Mutating a minibinder against a Thermus thermophilus type II secretion system protein

Target sequence: MYDPLSDAVSRTEGYLKQVRAKAMATTSAYRVSVNGNRLEAAYAGTCRSPSFTPDPALQMELPQGVSAALTPGGAALCFTSRGLLMLLNGGSYTGEPILTLRDTPGRSKALKLLLGGGVVRQ

Starting binder sequence: MKTKEDYIEYLKSKAKTADPDTLQLIRLAISAVESSPESDEAQQKSYVKIMQGIAKMLKKGKDFEDVYEKQMELLKAAAQ

Computed backbone of the complex, before any changes:
């Protein structure tokens, strides 16, 4: 049975691992931003770069009726060239970032992002 | 004498006024202390000392991504 929310969790986990791997393979920093029903990746020399170049090959639309949100809001994830994770635009937030997927009925599932670069389903 | 929560509160207090680079180092330290056994103050203290030493290297002009990686390496070694 197809479940869009479970599908979205699986695809998002794979997407994050793919972006991290590309950061390491290309020796580049990769930023992941959440835009409603889309995850978008962009690269730069470091996570501290003032500007990033979109990578059109690493954009992912979520299944219809599923949206994503990052905790803290307004933040982005950045994988370093060595596969570690930094939180960008997180203000004073000190917890591990959480990426929450929510369907139209309001059910949700979350991924916890480890600063060592791993992803854990909650 | 100090609890795990005391170390966490100290780090969070420093995070409130830290510049963006130092904040990233503090996040690593908080994650390490959160994962430590409640009873192992020596390990928790070691994690804080590691972050403080790395922050000094950053202030002396060391490359940020290099020191970020170094901190992660030292935290992992201290976790054993």
């Amino acid at each position: 049975m197809y479940d869009p929310l479970s599908d979205a969790v699986s695809r998002t986990e794979g997407y994050l691992k793919q972006v991290r791997a590309k950061a390491m393979a290309t020796t580049s920093a990769y930023r992941v931003s959440v835009n409603g029903n889309r995850l978008e990746a962009a690269y730069a020399g470091t996570c501290r770069s003032p500007s990033f170049t979109p990578d059109p090959a690493l954009q992912m639309e979520l299944p219809q009726g599923v949206s994503a949100a990052l905790t803290p809001g307004g933040a982005a994830l950045c994988f370093t060239s060595r596969g570690l994770l930094m939180l960008l635009n997180g203000g004073s937030y000190t917890g591990e970032p959480i990426l929450t997927l929510r369907d139209t009925p309001g059910r949700s599932k979350a991924l916890k992002l480890l600063l060592g670069g791993g992803v854990v389903r909650q | 004498m100090k609890t795990k929560e005391d170390y966490i509160e100290y780090l969070k207090s420093k995070a409130k006024t830290a510049d963006p680079d130092t904040l990233q180092l503090i996040r690593l330290a908080i994650s390490a202390v959160e994962s430590s056994p409640e009873s192992d103050e020596a390990q928790q203290k070691s994690y804080v000392k590691i972050m403080q030493g790395i922050a000094k290297m950053l202030k002396k002009g060391k490359d940020f991504e290099d020191v970020y990686e170094k901190q992660m390496e030292l935290l992992k070694a201290a976790a054993q």

All structures and binding outcomes here are computed predictions, not measurements.

Trial 1 introduces Q24N and E69A into the starting binder, and together they are predicted to impair binding. On helix 2, N24 keeps the glutamine's packing on target M86 and hydrogen bond to the L87 backbone. On helix 4, A69 still touches target R82 but loses the salt bridge and the L84 contact. The pose shifts, and binder R27 trades its bonds to the target's G91 and Y93 backbone for one to G95. The starting design remains the current lead.

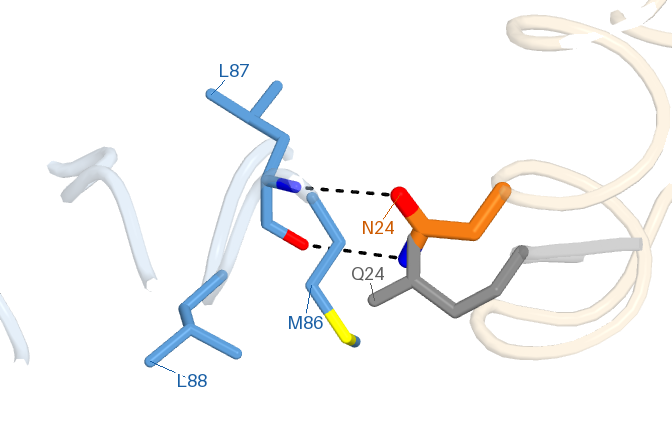
Q24N beside target M86, L87 and L88, with the old side chain gray, the new one orange and target residues blue. Only one of the repeated predictions is pictured each time, with dashes for its possible hydrogen bonds; some don't hold up in repeat predictions, and the text doesn't count them.

In trial 2, with R27T and F64W, predicted binding appears greatly diminished. Binder R27 packs on target L87 and bonds to the G91 and Y93 backbone, whereas the short threonine only packs on T94 and L115. On helix 4, W64 keeps the phenylalanine's contact with target M86 but loses R48. Binder Y68 also leaves M86.

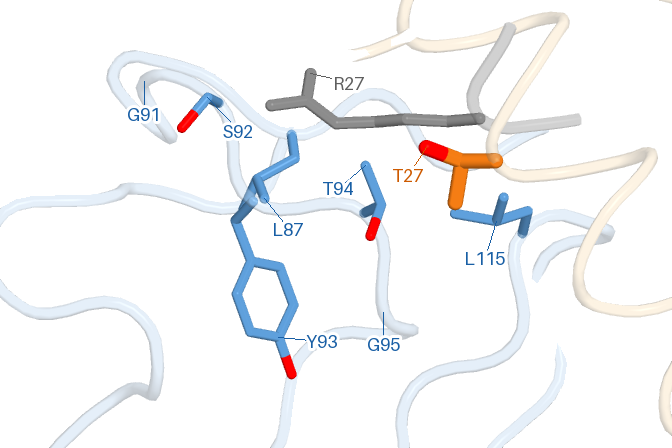
R27T with target L87, G91, Y93, T94 and L115.

Trial 3, Y68E with E69R, is likely a major setback, and no reliable pose emerges. In the current lead, Y68 lies on target L84 and M86 and bonds to the L85 backbone. Glutamate probably suits that hydrophobic strand poorly, and arginine at 69 would put a positive charge beside target R82.

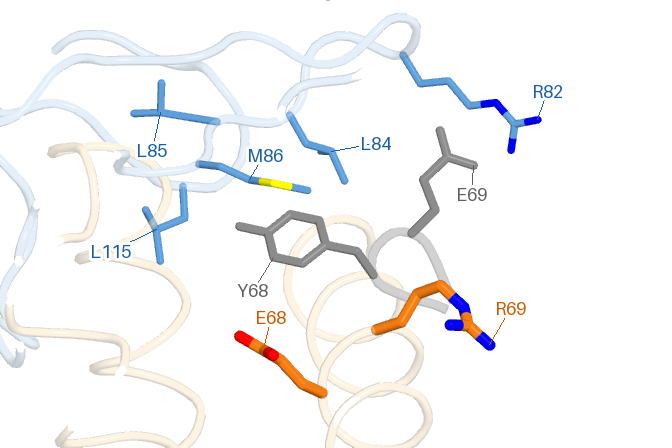
Y68E and E69R laid onto the earlier pose, with target R82, L84, L85 and M86.

What is modeled in trial 4 is R27N with L28W, and it appears to impair binding severely. The binder cannot be placed with confidence. Asparagine may be too short for the target loop that R27 reaches, and tryptophan may crowd the spot where binder L28 meets target L115.

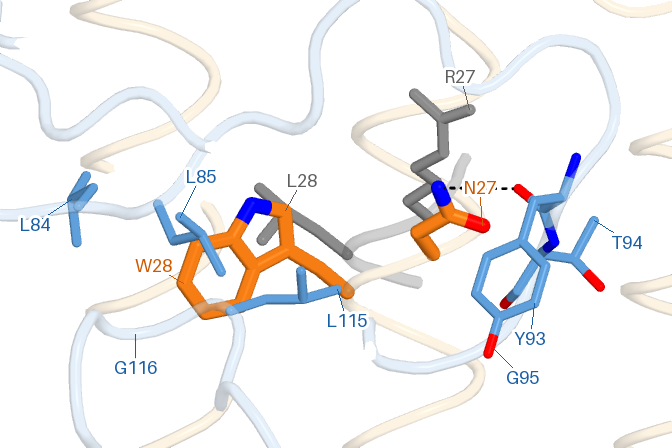
R27N and L28W near target Y93, T94 and L115.

In trial 5, Q24L and E65S sharply lower predicted binding and leave the pose uncertain. Leucine's side chain cannot make the bond from Q24 to the target L87 backbone. Serine likely lacks the reach of E65, which extends from helix 4 to pack on target T46 and T80 and bond to the C47 backbone.

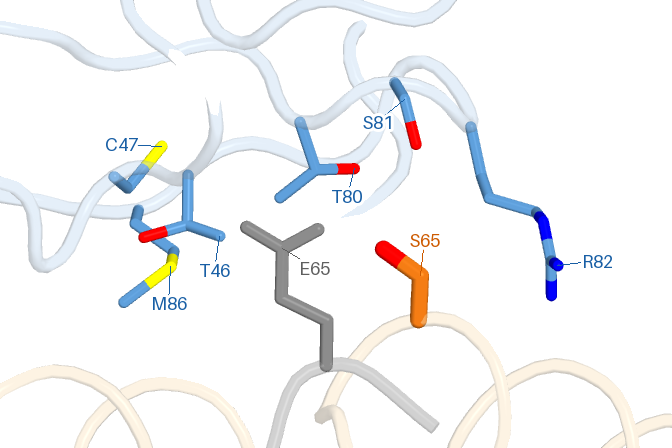
E65S with target T46, C47 and T80.

When introduced in trial 6, K14L and Q24N are predicted to weaken binding greatly. Binder position 14, on helix 1, has no lasting target contact with either side chain. N24 keeps the bond to target L87 but loses M86. Binder K12, A15 and L23 gain contact with target Y93, while R27 loses its G91 and Y93 bonds and I30 leaves target T94. Those losses echo trial 1, suggesting that shortening residue 24 disturbs how helix 2 sits.

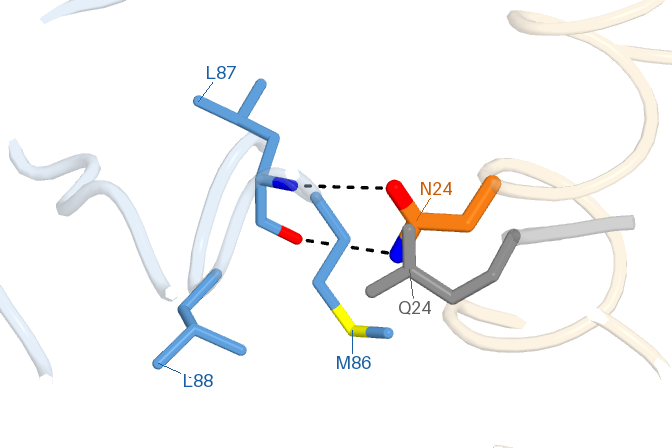
Q24N with target M86, L87 and L88.

With A15V and Q24D in trial 7, modeled binding appears much reduced, and no dependable complex forms. Binder A15 only grazes target T94, so its contacts explain little. Aspartate at 24 is shorter than glutamine and lacks its amide hydrogen bond donor, which may cost the link to target L87.

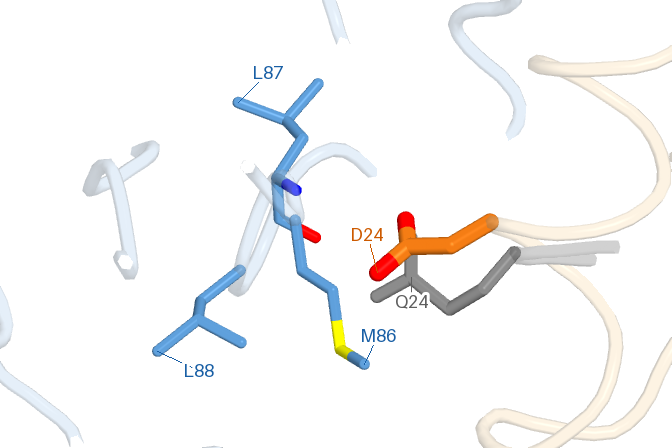
Q24D laid onto the earlier pose, with target M86, L87 and L88.

Trial 8, F64S with E69D, is likely a large step back. Neither shortened side chain holds a target contact, so the packing of 64 on R48 and M86 is gone, as is the hold of 69 on R82 and L84. The pose shifts: binder E65 leaves target T46 and C47, and Y68 leaves L84. Binder S31 gains packing on target E96 and L115, but E34 comes near the like-charged E96. Keeping an acid at 69 seems insufficient without the reach.

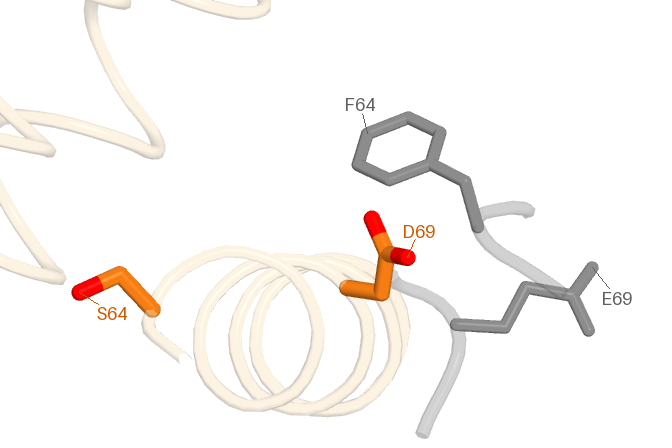
E69D and F64S, with the old binder laid onto the new pose and no target residue close enough to draw.

Trial 9 models Q24N with F64I, which appears to impair binding heavily. Both mutations shrink side chains that rest on target M86. Without a trustworthy pose, their separate effects cannot be read.

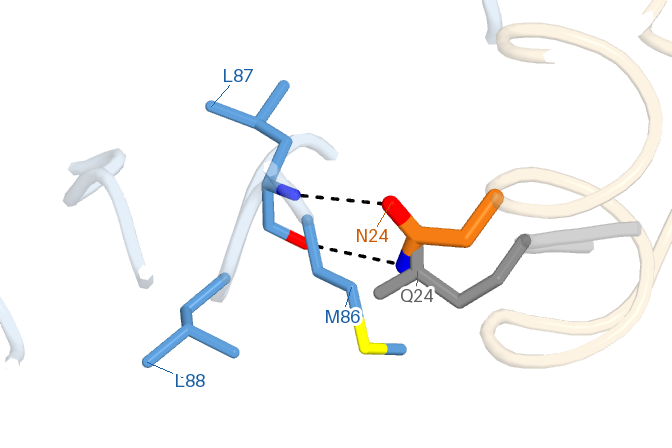
Q24N next to target M86, L87 and L88.

In trial 10, R27Q and S31T lower predicted binding steeply, and the binder's placement is unresolved. Glutamine can donate hydrogen bonds but lacks arginine's length and charge, which may matter at the target's G91 to Y93 loop. Threonine keeps the hydroxyl with which binder S31 bonds to target E96, but adds a methyl group that might not fit.

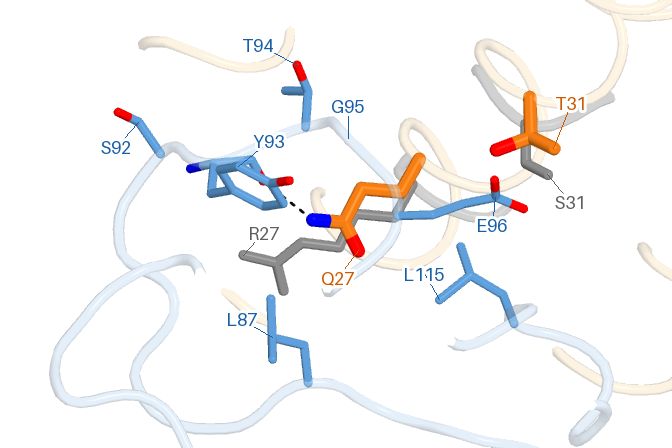
R27Q and S31T with target L87, Y93, T94 and E96.

Introduced together in trial 11, F64I and Y68S are expected to weaken binding substantially. No convincing pose is found. Both aromatic rings over target M86 are removed, and serine is probably too small to cover L84 or reach the L85 backbone as Y68 does.

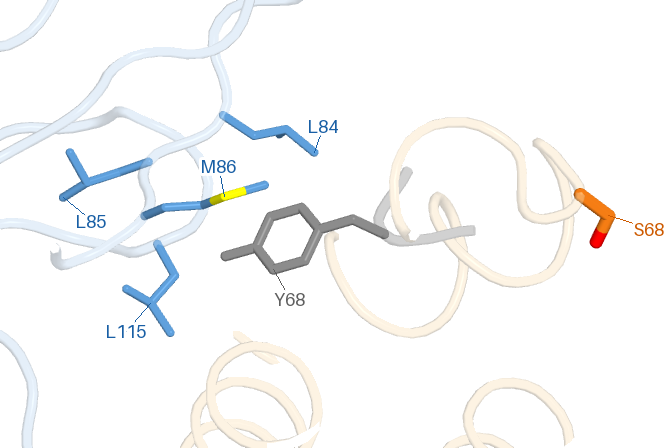
Y68S laid onto the earlier pose, with target L84, L85 and M86.

In the presence of E65V and Y68F, trial 12, predicted binding appears far weaker, with no settled pose. Phenylalanine keeps the ring but drops the hydroxyl available to the target L85 backbone, and valine's side chain cannot bond to C47. Hydrophobic packing alone may not hold helix 4 in place.

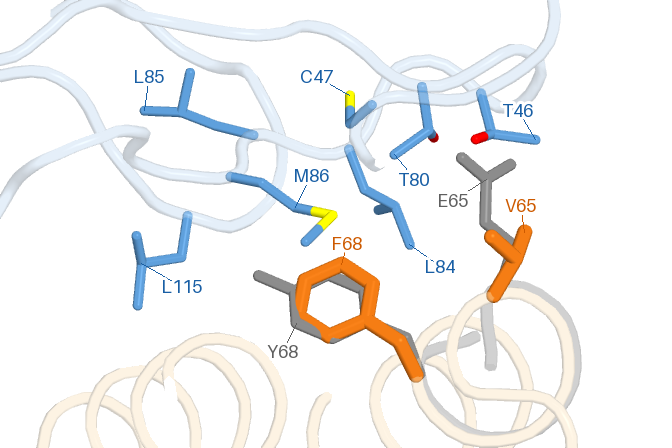
Y68F and E65V with target T46, C47, L84, L85 and M86.

Trial 13, E65L with E69D, is likely a serious setback and yields no credible complex. Leucine could pack on target T46 and T80 but offers nothing to the C47 backbone. Aspartate may again fall short of target R82.

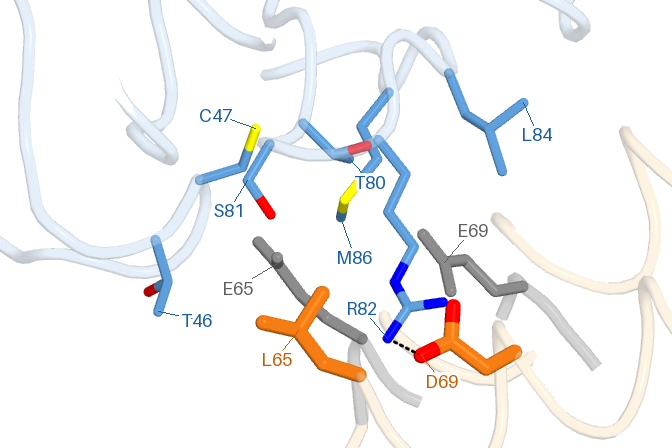
E65L and E69D with target T46, C47, T80, R82 and L84.

Trial 14 models E65M with E69R, which appears to impair binding greatly and leaves the pose undetermined. Methionine has glutamate's reach without the carboxylate that engages target C47. Arginine would replace attraction to target R82 with repulsion.

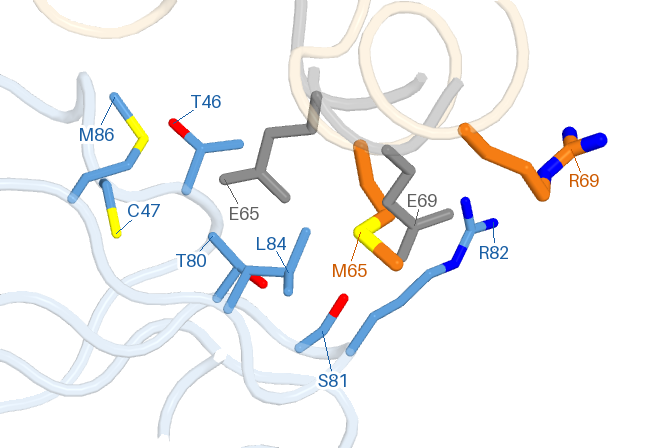
E65M and E69R with target T46, C47, T80, R82 and L84.

In trial 15, I30V and M72F raise predicted binding. On helix 2, V30 packs on target T94 as isoleucine did. On helix 4, F72 keeps methionine's contact with target L84 and adds G116, plausibly because a flat ring can lie close to glycine. Binder Y68 gains packing on target L85, and E65 swaps its C47 bond for one to S81. The added packing may explain the gain, though neither mutation is tested alone. Both carry forward in the current lead.

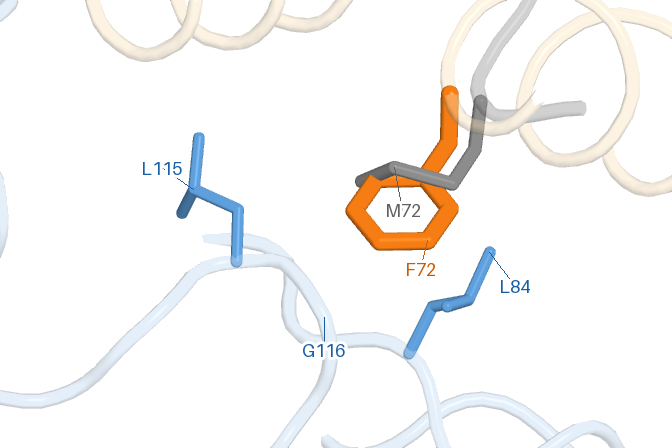
M72F with target L84, L115 and G116.

When introduced into this lead in trial 16, S35R and F64I are predicted to improve binding. On helix 2, S35 has no stable target contact, whereas R35 forms a salt bridge with target E96. I64 keeps target R48 but gives up M86. Binder D21 gains packing on target R48 and R27 on T94, while E65 returns from S81 to the C47 backbone. The salt bridge is a plausible source of the gain, but is not isolated. F64I is evidently tolerated here, so the losses in trials 9 and 11 may owe more to its partners. Both mutations join the current lead.

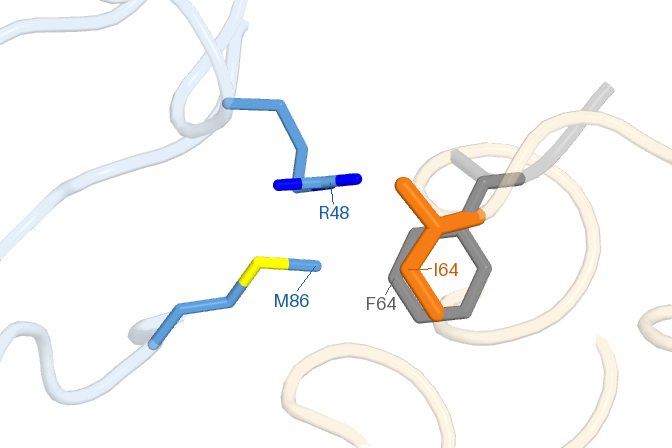
F64I with target R48 and M86.

With R27L and E69R in trial 17, predicted binding appears greatly diminished, and no reliable pose remains. In the current lead, R27 bonds to the target backbone at L87, G91 and Y93, which a leucine side chain cannot do. R69 would again face target R82. Neither mutation is kept.

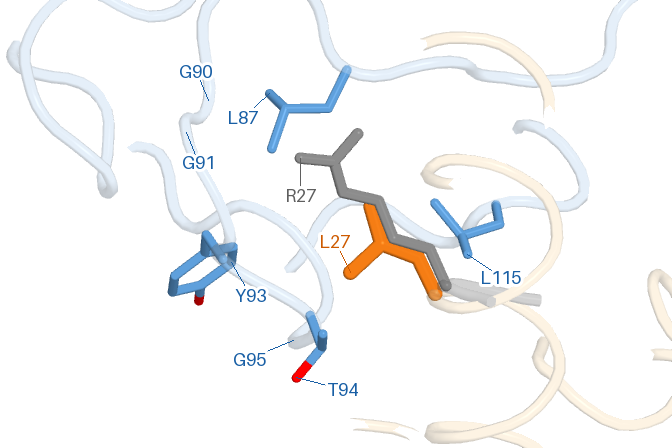
R27L laid onto the earlier pose, with target L87, G91, Y93 and T94.

The best design is that of trial 16, carrying I30V, S35R, F64I and M72F. It has a confidently modeled interface and is predicted to bind far better than the start.

Final binder sequence: MKTKEDYIEYLKSKAKTADPDTLQLIRLAVSAVERSPESDEAQQKSYVKIMQGIAKMLKKGKDIEDVYEKQFELLKAAAQ

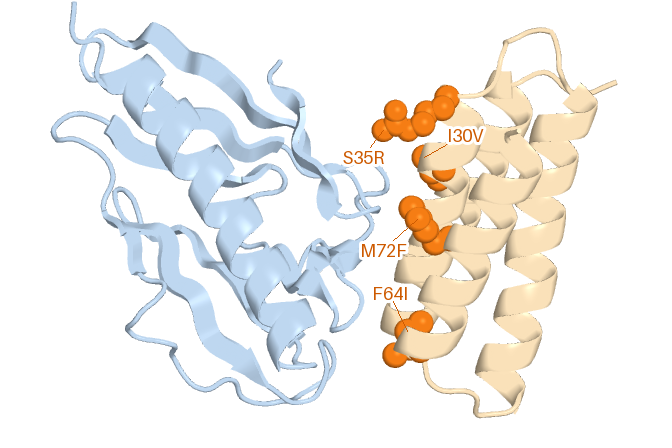
The final complex, with the target pale blue, the binder pale orange and side chains that differ from the start as orange spheres.

The predictions favor a binder that covers the target's hydrophobic L84 to L87 strand while hydrogen bonding to exposed backbone. On binder helix 2, that means glutamine at 24 for target M86 and L87, and arginine at 27 for the L87, G91 and Y93 backbone. Binder L28 and V30 pack on target L115 and T94, and S31 bonds to E96. On helix 4, the predictions favor tyrosine at 68 over target L84 to M86, glutamate at 65 for the C47 backbone, phenylalanine at 72 against L84 and G116, and a hydrophobic residue such as isoleucine at 64 against R48. Opposite charges complete the interface: binder D21 with target R48, E69 with R82, and R35 with E96.

The predictions disfavor shortening binder residues 24, 27, 65 or 69, removing the polar groups at 24, 27, 65 or 68, and placing a positive charge opposite target R82. Because every trial pairs mutations, each single-position preference remains an inference.